# A nanobody against an HPF/RaiA family protein

Our target is a ribosome-associated protein of the HPF/RaiA family, from Actinomycetota: MELRVSAPGSHLEDADVDRIEKDLQKIDRRLSRFDEVHAEVRINKNDSHSIDFNVTLELQYGKHHLVARTENADMNQAVREAREDVLRQINDKSRGGHSSFAKRR

Our starting binder is a nanobody: EVQLVESGGGLVQAGGSLRLFCAASGFTISDKPIAWLRQAPGKRREWVALIKPDGSTKYADSVKDRFTISRDNAKNTVSLQMNSLKPEDTAIYFCARRFGRIYYLWGQGTQVTVSS

Predicted complex (target, then binder):
């Protein structure tokens, strides 16, 4: 998997980059049969007093392009929530998508 | 700020040599597996070489015995010595950190063009 992380207006430390990479290992393992997997994590810090981080996780594998957008006061939590959203979407695609009305919230 | 920056790309004649450099900021380069990858126009990005913290190295079959990856801990850099260059080596070259199957922390890349 090729992983790109960007955080415009924020300085990511080495520990942050490693944590994001570790969190995305679950996606890499889930997609281990694909030769080419591209992931992008884009982190924007807002100046609003109540919501500090917007995270966009984009994932490309095979013919699929998946996107998750999350918001949280905690950057790491926003990344993990985006990961779980993408994992749910991967599972839906692997079932052929014929039962989309049965998709849980 | 954590980053990798590539340099040393350029135009070279077939059969010639070139040395690329990958400089780390915000971390100790010898603590992480560092890889070189390349992307030719219209092609998928492909792995070229890897150096691990223990100093062990691995190469793609297409570059084995022509390319050498090495590390300079004092300068906090990884380099790629490219010898016997061929037109098919023309690509943008990237360095990246690797863990397992994930390549992360990418630079912008450096262009290598090999003319016949």
């Amino acid at each position: 998997m090729e992983l790109r992380v960007s955080a415009p207006g924020s300085h990511l430390e080495d520990a942050d980059v490693d944590r994001i990479e570790k969190d995305l290992q679950k996606i890499d393992r889930r997609l281990s049969r694909f030769d080419e997997v591209h992931a992008e994590v884009r982190i924007n810090k807002n100046d609003s007093h109540s919501i500090d981080f917007n995270v966009t996780l984009e994932l490309q594998y095979g013919k699929h392009h998946l996107v998750a957008r999350t918001e949280n006061a905690d950057m790491n939590q926003a990344v993990r929530e985006a990961r779980e959203d993408v994992l749910r979407q991967i599972n839906d695609k692997s079932r052929g998508g014929h039962s989309s009305f049965a998709k849980r919230r | 700020e954590v980053q990798l920056v590539e340099s040393g790309g350029g135009l070279v004649q077939a059969g010639g040599s070139l040395r690329l450099f990958c400089a780390a900021s915000g971390f100790t380069i010898s603590d992480k597996p560092i890889a070189w990858l390349r992307q030719a126009p219209g092609k998928r990005r492909e792995w070229v070489a890897l150096i691990k913290p223990d100093g062990s190295t691995k190469y793609a079959d297409s570059v084995k015995d022509r390319f050498t990856i090495s590390r300079d801990n004092a300068k906090n850099t990884v380099s790629l010595q490219m010898n016997s260059l061929k037109p098919e080596d023309t690509a943008i070259y990237f360095c990246a950190r690797r863990f397992g199957r994930i390549y992360y922390l990418w630079g912008q890349g450096t262009q290598v063009t090999v003319s016949s």

Numbering runs sequentially along each chain, without an antibody scheme. All structures and binding effects here are computed, not measured, and could be mistaken.

The site has two parts: the target's N-terminal strand, beginning at M1, and a helical face carrying the acidic D14, D18, E21 and D28. The nanobody's CDR3 reaches both, with help from CDR1 and the framework. Each variant is built on the running best and compared with it, beginning with the starting design.

## Between strand and helix

We begin with I102->V/Y103->W. The binder's I102 rests against target M1, L3, Q25 and D28, while Y103 forms backbone hydrogen bonds with M1 and L3. Once these swaps are in the sequence, predicted affinity is far lower. The model finds no reliable placement for the nanobody. Valine may underfill its space, or tryptophan may be too bulky, but we cannot separate the two.

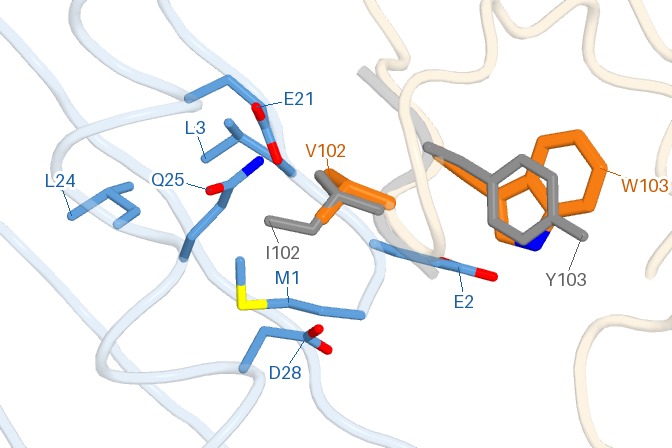
I102->V/Y103->W near target M1, L3, Q25 and D28, with old side chains gray, new ones orange and target residues blue. Only one of the repeated predictions is pictured each time, with dashes for its possible hydrogen bonds; the description keeps to bonds found in a majority of the models.

Now take I102->T alone, at the same spot between strand and helix. As a variant of the running best, it is a weaker predicted binder. Threonine keeps M1 and hydrogen-bonds to Q25, but lets go of L3 and D28. Elsewhere, binder R44 gains a salt bridge to target D35. The new polar contacts apparently do not repay the lost nonpolar packing.

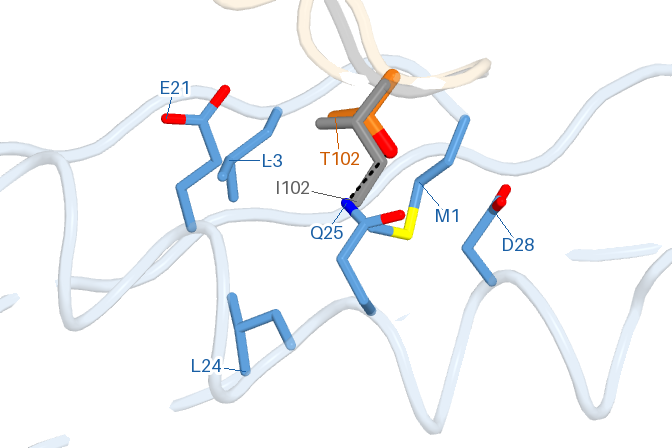
I102->T among target M1, L3, Q25 and D28.

## The acidic face

Next is R97->Y/R101->S. Binder R97 forms salt bridges with target D14 and D18. R101 forms one with D28, leans on D28 and S32, and hydrogen-bonds to the backbones of M1 and S32. It seems from the prediction that this variant binds much less strongly than the running best. No dependable complex emerges. Removing positive charge at both ends of an acidic face is a plausible cause.

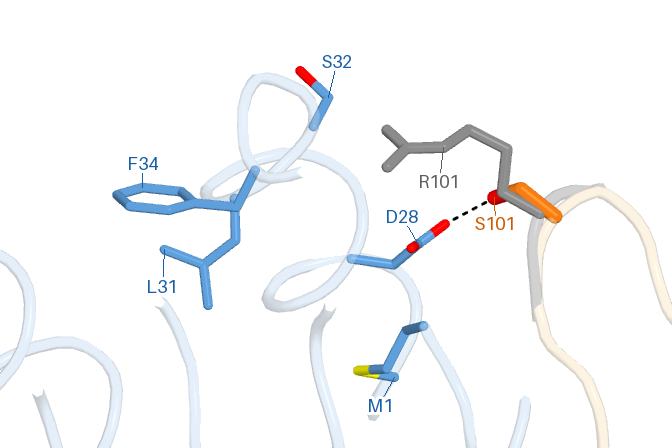
R101->S beside target M1, D28 and S32.

K32->N/R97->N changes the binder lysine that pairs with target D18, along with the arginine that pairs with D14 and D18. With these swaps in place, modelled binding is far weaker, and the docking becomes uncertain. Asparagine can hydrogen-bond, but it is short and neutral, so it probably cannot replace a salt bridge.

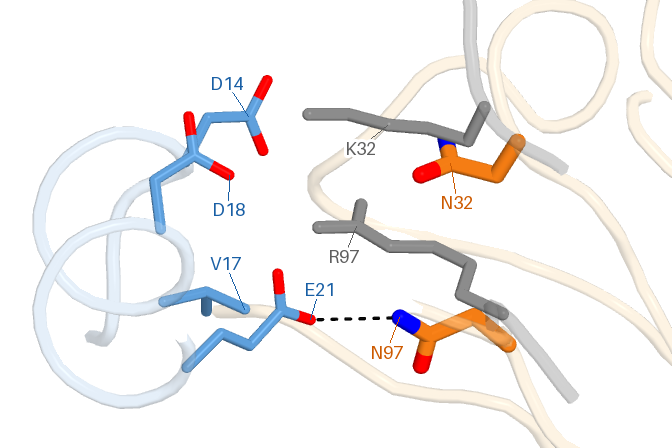
K32->N/R97->N facing target D14, D18 and E21.

R97->H changes only that arginine, the partner of D14 and D18. If this swap is made, binding is predicted to be much poorer. Again there is no trustworthy arrangement, and this time a single swap is responsible. Histidine is shorter and mostly uncharged at neutral pH, which suggests that this position needs reach, positive charge or both.

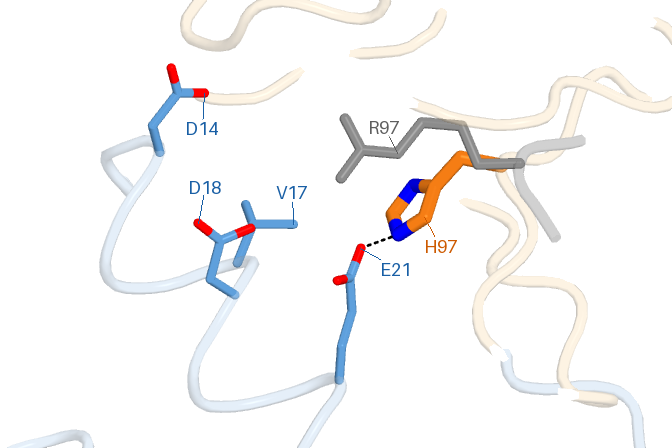
R97->H facing target D14, D18 and E21.

## Along CDR3

In I102->F/Y103->G, we replace the isoleucine lying against M1, L3, Q25 and D28, and the tyrosine whose backbone pairs with the target strand. Note that this combination is expected to weaken the complex greatly. The model cannot settle on a binding position. A rigid ring might crowd the site, and glycine might loosen the loop.

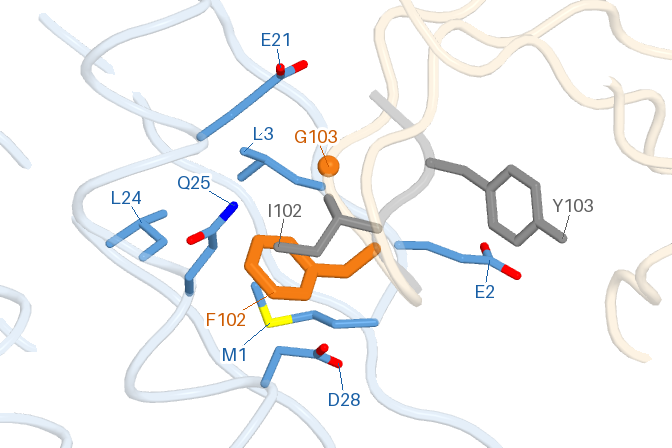
I102->F/Y103->G near target M1, L3, Q25 and D28.

I102->K puts a charge where isoleucine meets those same residues. Once it is in the sequence, computed affinity falls steeply, and no convincing complex remains. You might expect lysine to suit target D28, but this position also touches the nonpolar M1 and L3. As with threonine, polarity here probably costs more than it returns.

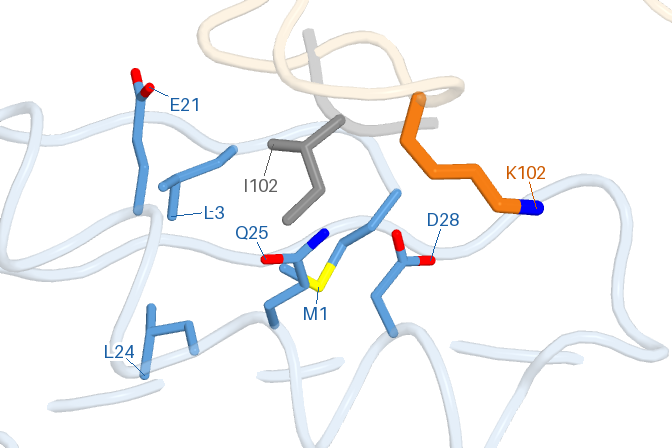
I102->K among target M1, L3, Q25 and D28.

Consider K32->Y/F99->L. Binder K32 pairs with target D18, and F99 lies against E21 and Q25. As a variant of the running best, this is a much weaker predicted binder, with no well-defined placement. Tyrosine cannot make the salt bridge, and leucine offers less surface than phenylalanine. Either could matter.

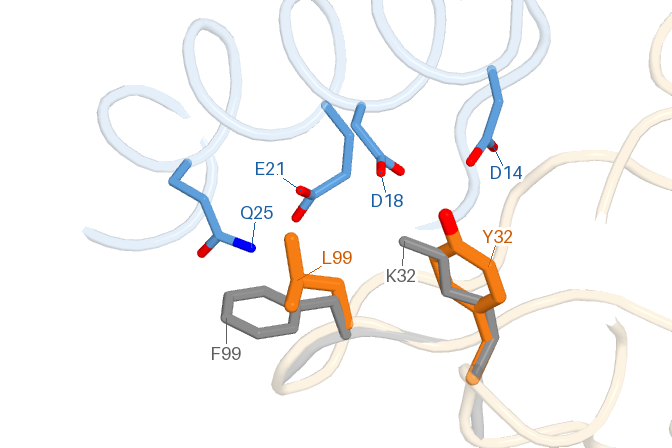
K32->Y/F99->L laid onto the earlier design's pose, near target D14, D18, E21 and Q25.

Now we try Y103->G by itself, where tyrosine's contacts with M1 and L3 run through its backbone. It seems that this variant, too, binds far less strongly in the model, which cannot place it with confidence. Glycine has the atoms for those hydrogen bonds, but its flexibility may make an extended strand costly to hold. Since this swap is enough on its own, the earlier pairing tells us little about phenylalanine at 102.

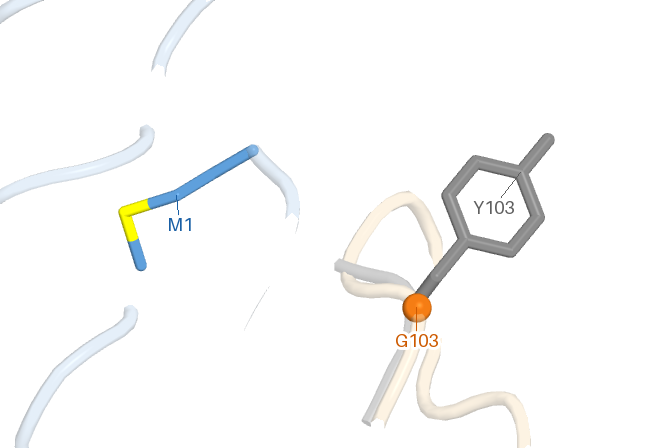
Y103->G beside target M1.

## The strand edge and the nearby aspartates

L105->E changes a binder leucine that only grazes target L3. With it in place, predicted binding is much weaker, and the complex loses any clear arrangement. The old contact does little to explain this. Repulsion from target E2 is one possibility, and a disturbed loop is another.

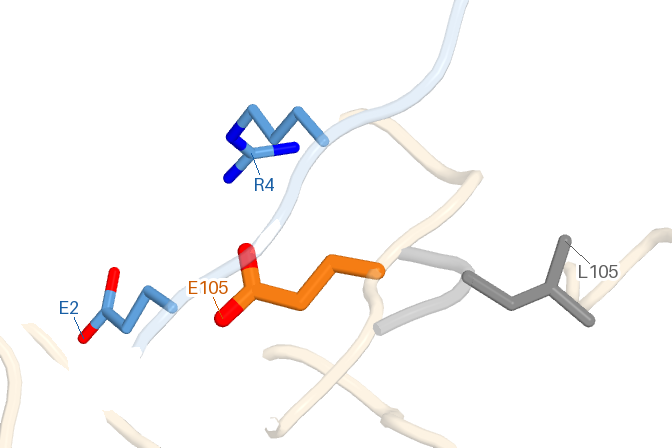
L105->E laid onto the earlier design's pose, near target E2 and R4.

L105->V keeps that lightly touching residue nonpolar but shortens it. If it is made, binding is likely to be poorer, according to the model. Yet valine sits against target E2 and R4 and gains backbone hydrogen bonding with L3. The contacts do not explain the result, and they remind us that a busier interface need not be a better one.

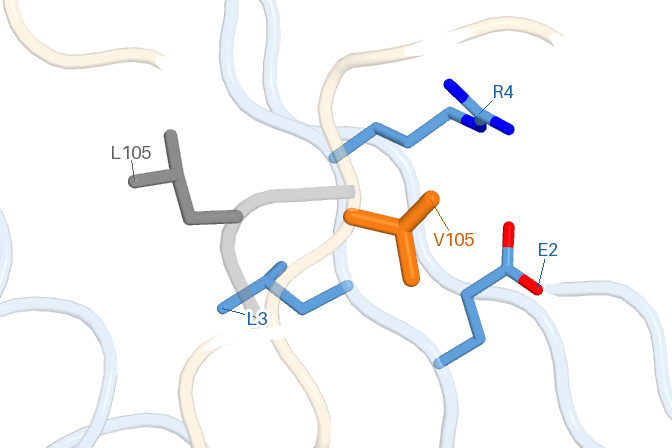
L105->V near target E2, L3 and R4, with the old binder laid onto the new pose.

K32->N/R97->H returns us to the binder's salt bridges with D14 and D18. This pair is expected to weaken the complex severely, and it yields no credible docking. Histidine at 97 does that alone, so we learn only that asparagine at 32 fails to rescue it.

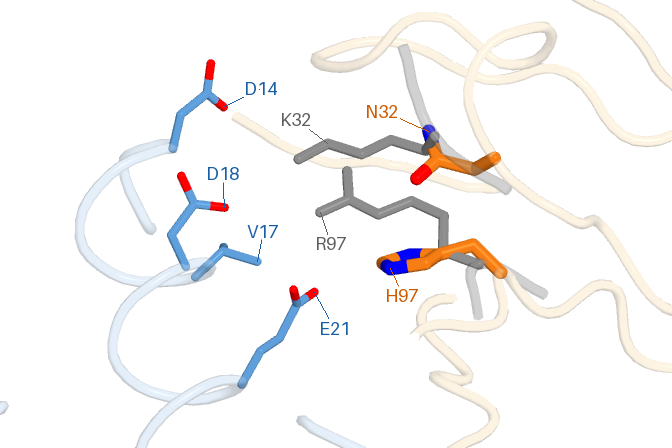
K32->N/R97->H facing target D14, D18 and E21.

Y103->A trims the tyrosine to a methyl group, at the position whose backbone pairs with M1 and L3. Once it is in the sequence, predicted affinity is higher, and this becomes the running best. The backbone bonds survive, and binder W106 gains contact with target V17. The ring is evidently dispensable. Alanine may let the loop settle better while keeping a restraint on the backbone that glycine lacks.

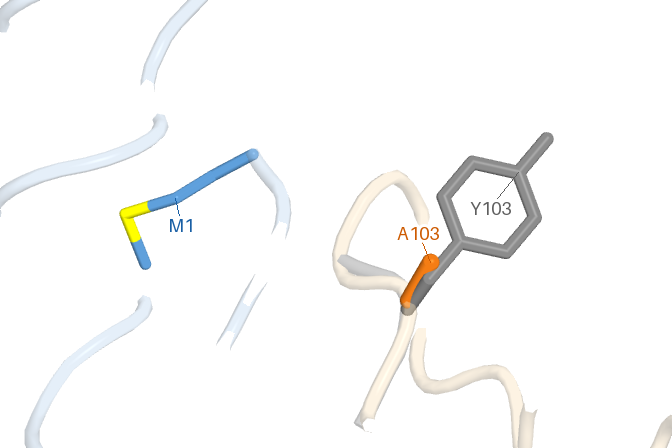
Y103->A beside target M1.

On this new background, we try L105->P. The leucine now lies against target E2 and R4 and shares backbone hydrogen bonding with L3. As a variant of the running best, the proline design is a far weaker predicted binder. Proline makes no lasting contact, and the interface shifts. Binder Y104 picks up R4 and the V5 backbone, and W106 picks up E2, but V2 loses L12 and E13, and R44 loses its packing against E36. Proline has no amide hydrogen and bends the chain, which likely disrupts the strand pairing.

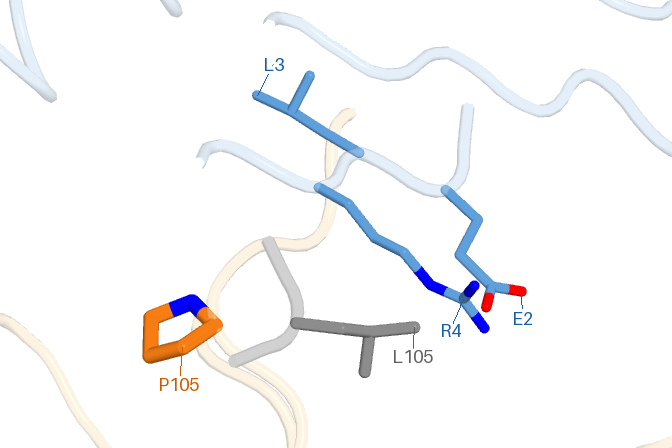
L105->P near target E2, L3 and R4.

## CDR3 across the helix

Next comes G100->N/I102->M. Binder G100 has no persistent partner on the target, while I102 touches M1, L3, Q25 and D28. It seems that this variant binds much less strongly in the prediction. Asparagine hydrogen-bonds to Q25, and methionine reaches M1, E21, L24, Q25 and D28, though it misses L3. That loss may matter, or the turn may need glycine's freedom; we cannot tell which.

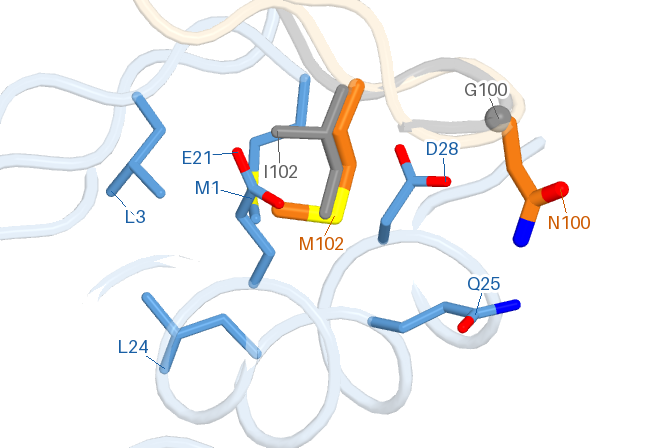
G100->N/I102->M near target L3, E21, L24, Q25 and D28.

We revisit R97->H, now alongside A103, where the arginine forms salt bridges with E21 as well as D14 and D18. With histidine in place, modelled binding is again far weaker, with no reliable placement. The same answer on two backgrounds supports the idea that this acidic cluster needs a long, positive side chain.

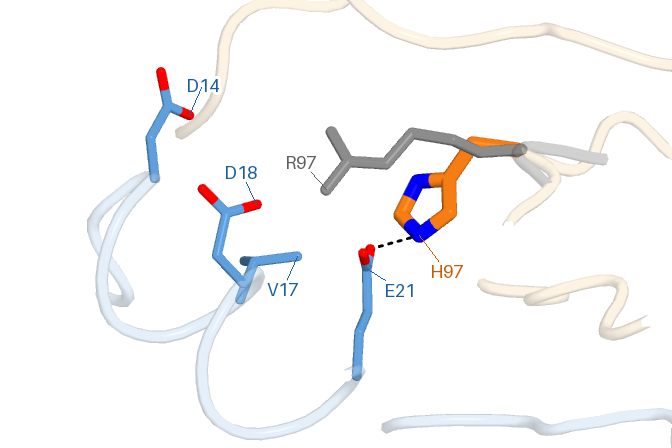
R97->H facing target D14, D18 and E21.

R97->L/L105->D replaces that arginine together with the leucine lying along E2, L3 and R4. If both swaps are made, predicted binding is much poorer, and the nanobody's position is left unresolved. Leucine cannot pair with the acids, and aspartate may clash electrostatically with E2. Both ideas fit earlier variants, though neither is isolated here.

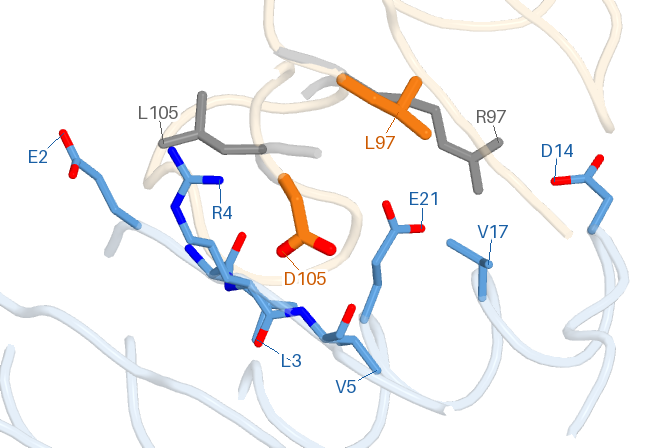
R97->L/L105->D laid onto the earlier design's pose, near target E2, R4, D14 and E21.

Now consider F99->D/Y104->H. In the running best, binder F99 rests on target E21, K22 and Q25, and Y104 on L3, V5, V17 and E21. This pair is expected to strengthen the complex, and we carry it forward. Aspartate forms a salt bridge with K22 and hydrogen-bonds to Q25, although it sits close to the like-charged E21. Histidine keeps L3 and V5, gives up V17 and hydrogen-bonds to E21. Binder R97 loses its salt bridge to D18. The new polar partnerships plausibly outweigh these costs, but neither swap can claim the credit alone.

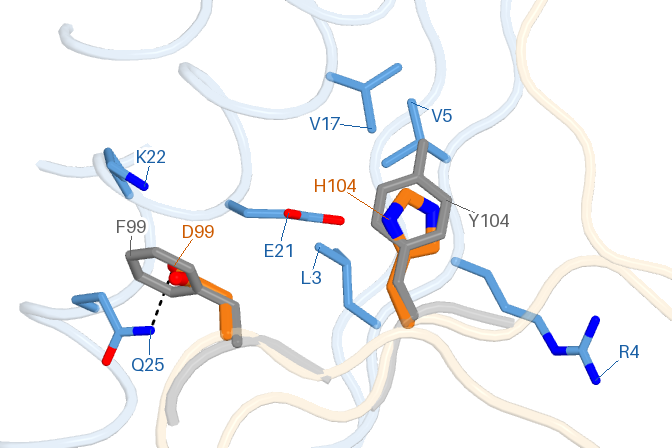
F99->D/Y104->H near target L3, V5, E21, K22 and Q25.

## The whole interface

The best design overall carries F99->D/Y103->A/Y104->H: EVQLVESGGGLVQAGGSLRLFCAASGFTISDKPIAWLRQAPGKRREWVALIKPDGSTKYADSVKDRFTISRDNAKNTVSLQMNSLKPEDTAIYFCARRDGRIAHLWGQGTQVTVSS

Its interface is modelled with confidence, and it is predicted to bind far better than the starting nanobody.

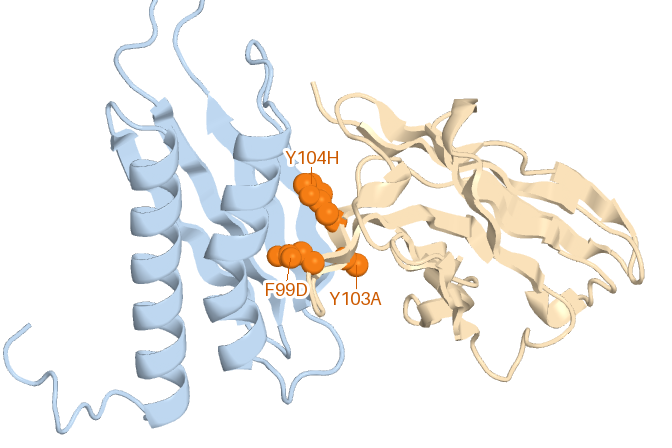
The final complex, with the target pale blue, the binder pale orange and side chains that differ from the start as orange spheres.

So what does this target want? Along its N-terminal strand, the predictions favor a binder that pairs backbone to backbone with M1 and L3. Alanine suits binder position 103, and leucine does better at 105 than valine. Between strand and helix, they favor the nonpolar isoleucine at 102, against target M1, L3 and L24.

On the helix, they favor matching charges locally. The clearest case is arginine at 97, facing D14 and E21. Binder K32 opposite D18 and R101 opposite D28 also look worth keeping, though neither is tested alone. Aspartate at 99 and histidine at 104 are favored as a pair, meeting K22, Q25 and E21.

The predictions argue against removing the charge at 97, putting threonine or lysine at 102, putting glycine at 103, and placing proline or an acid at 105.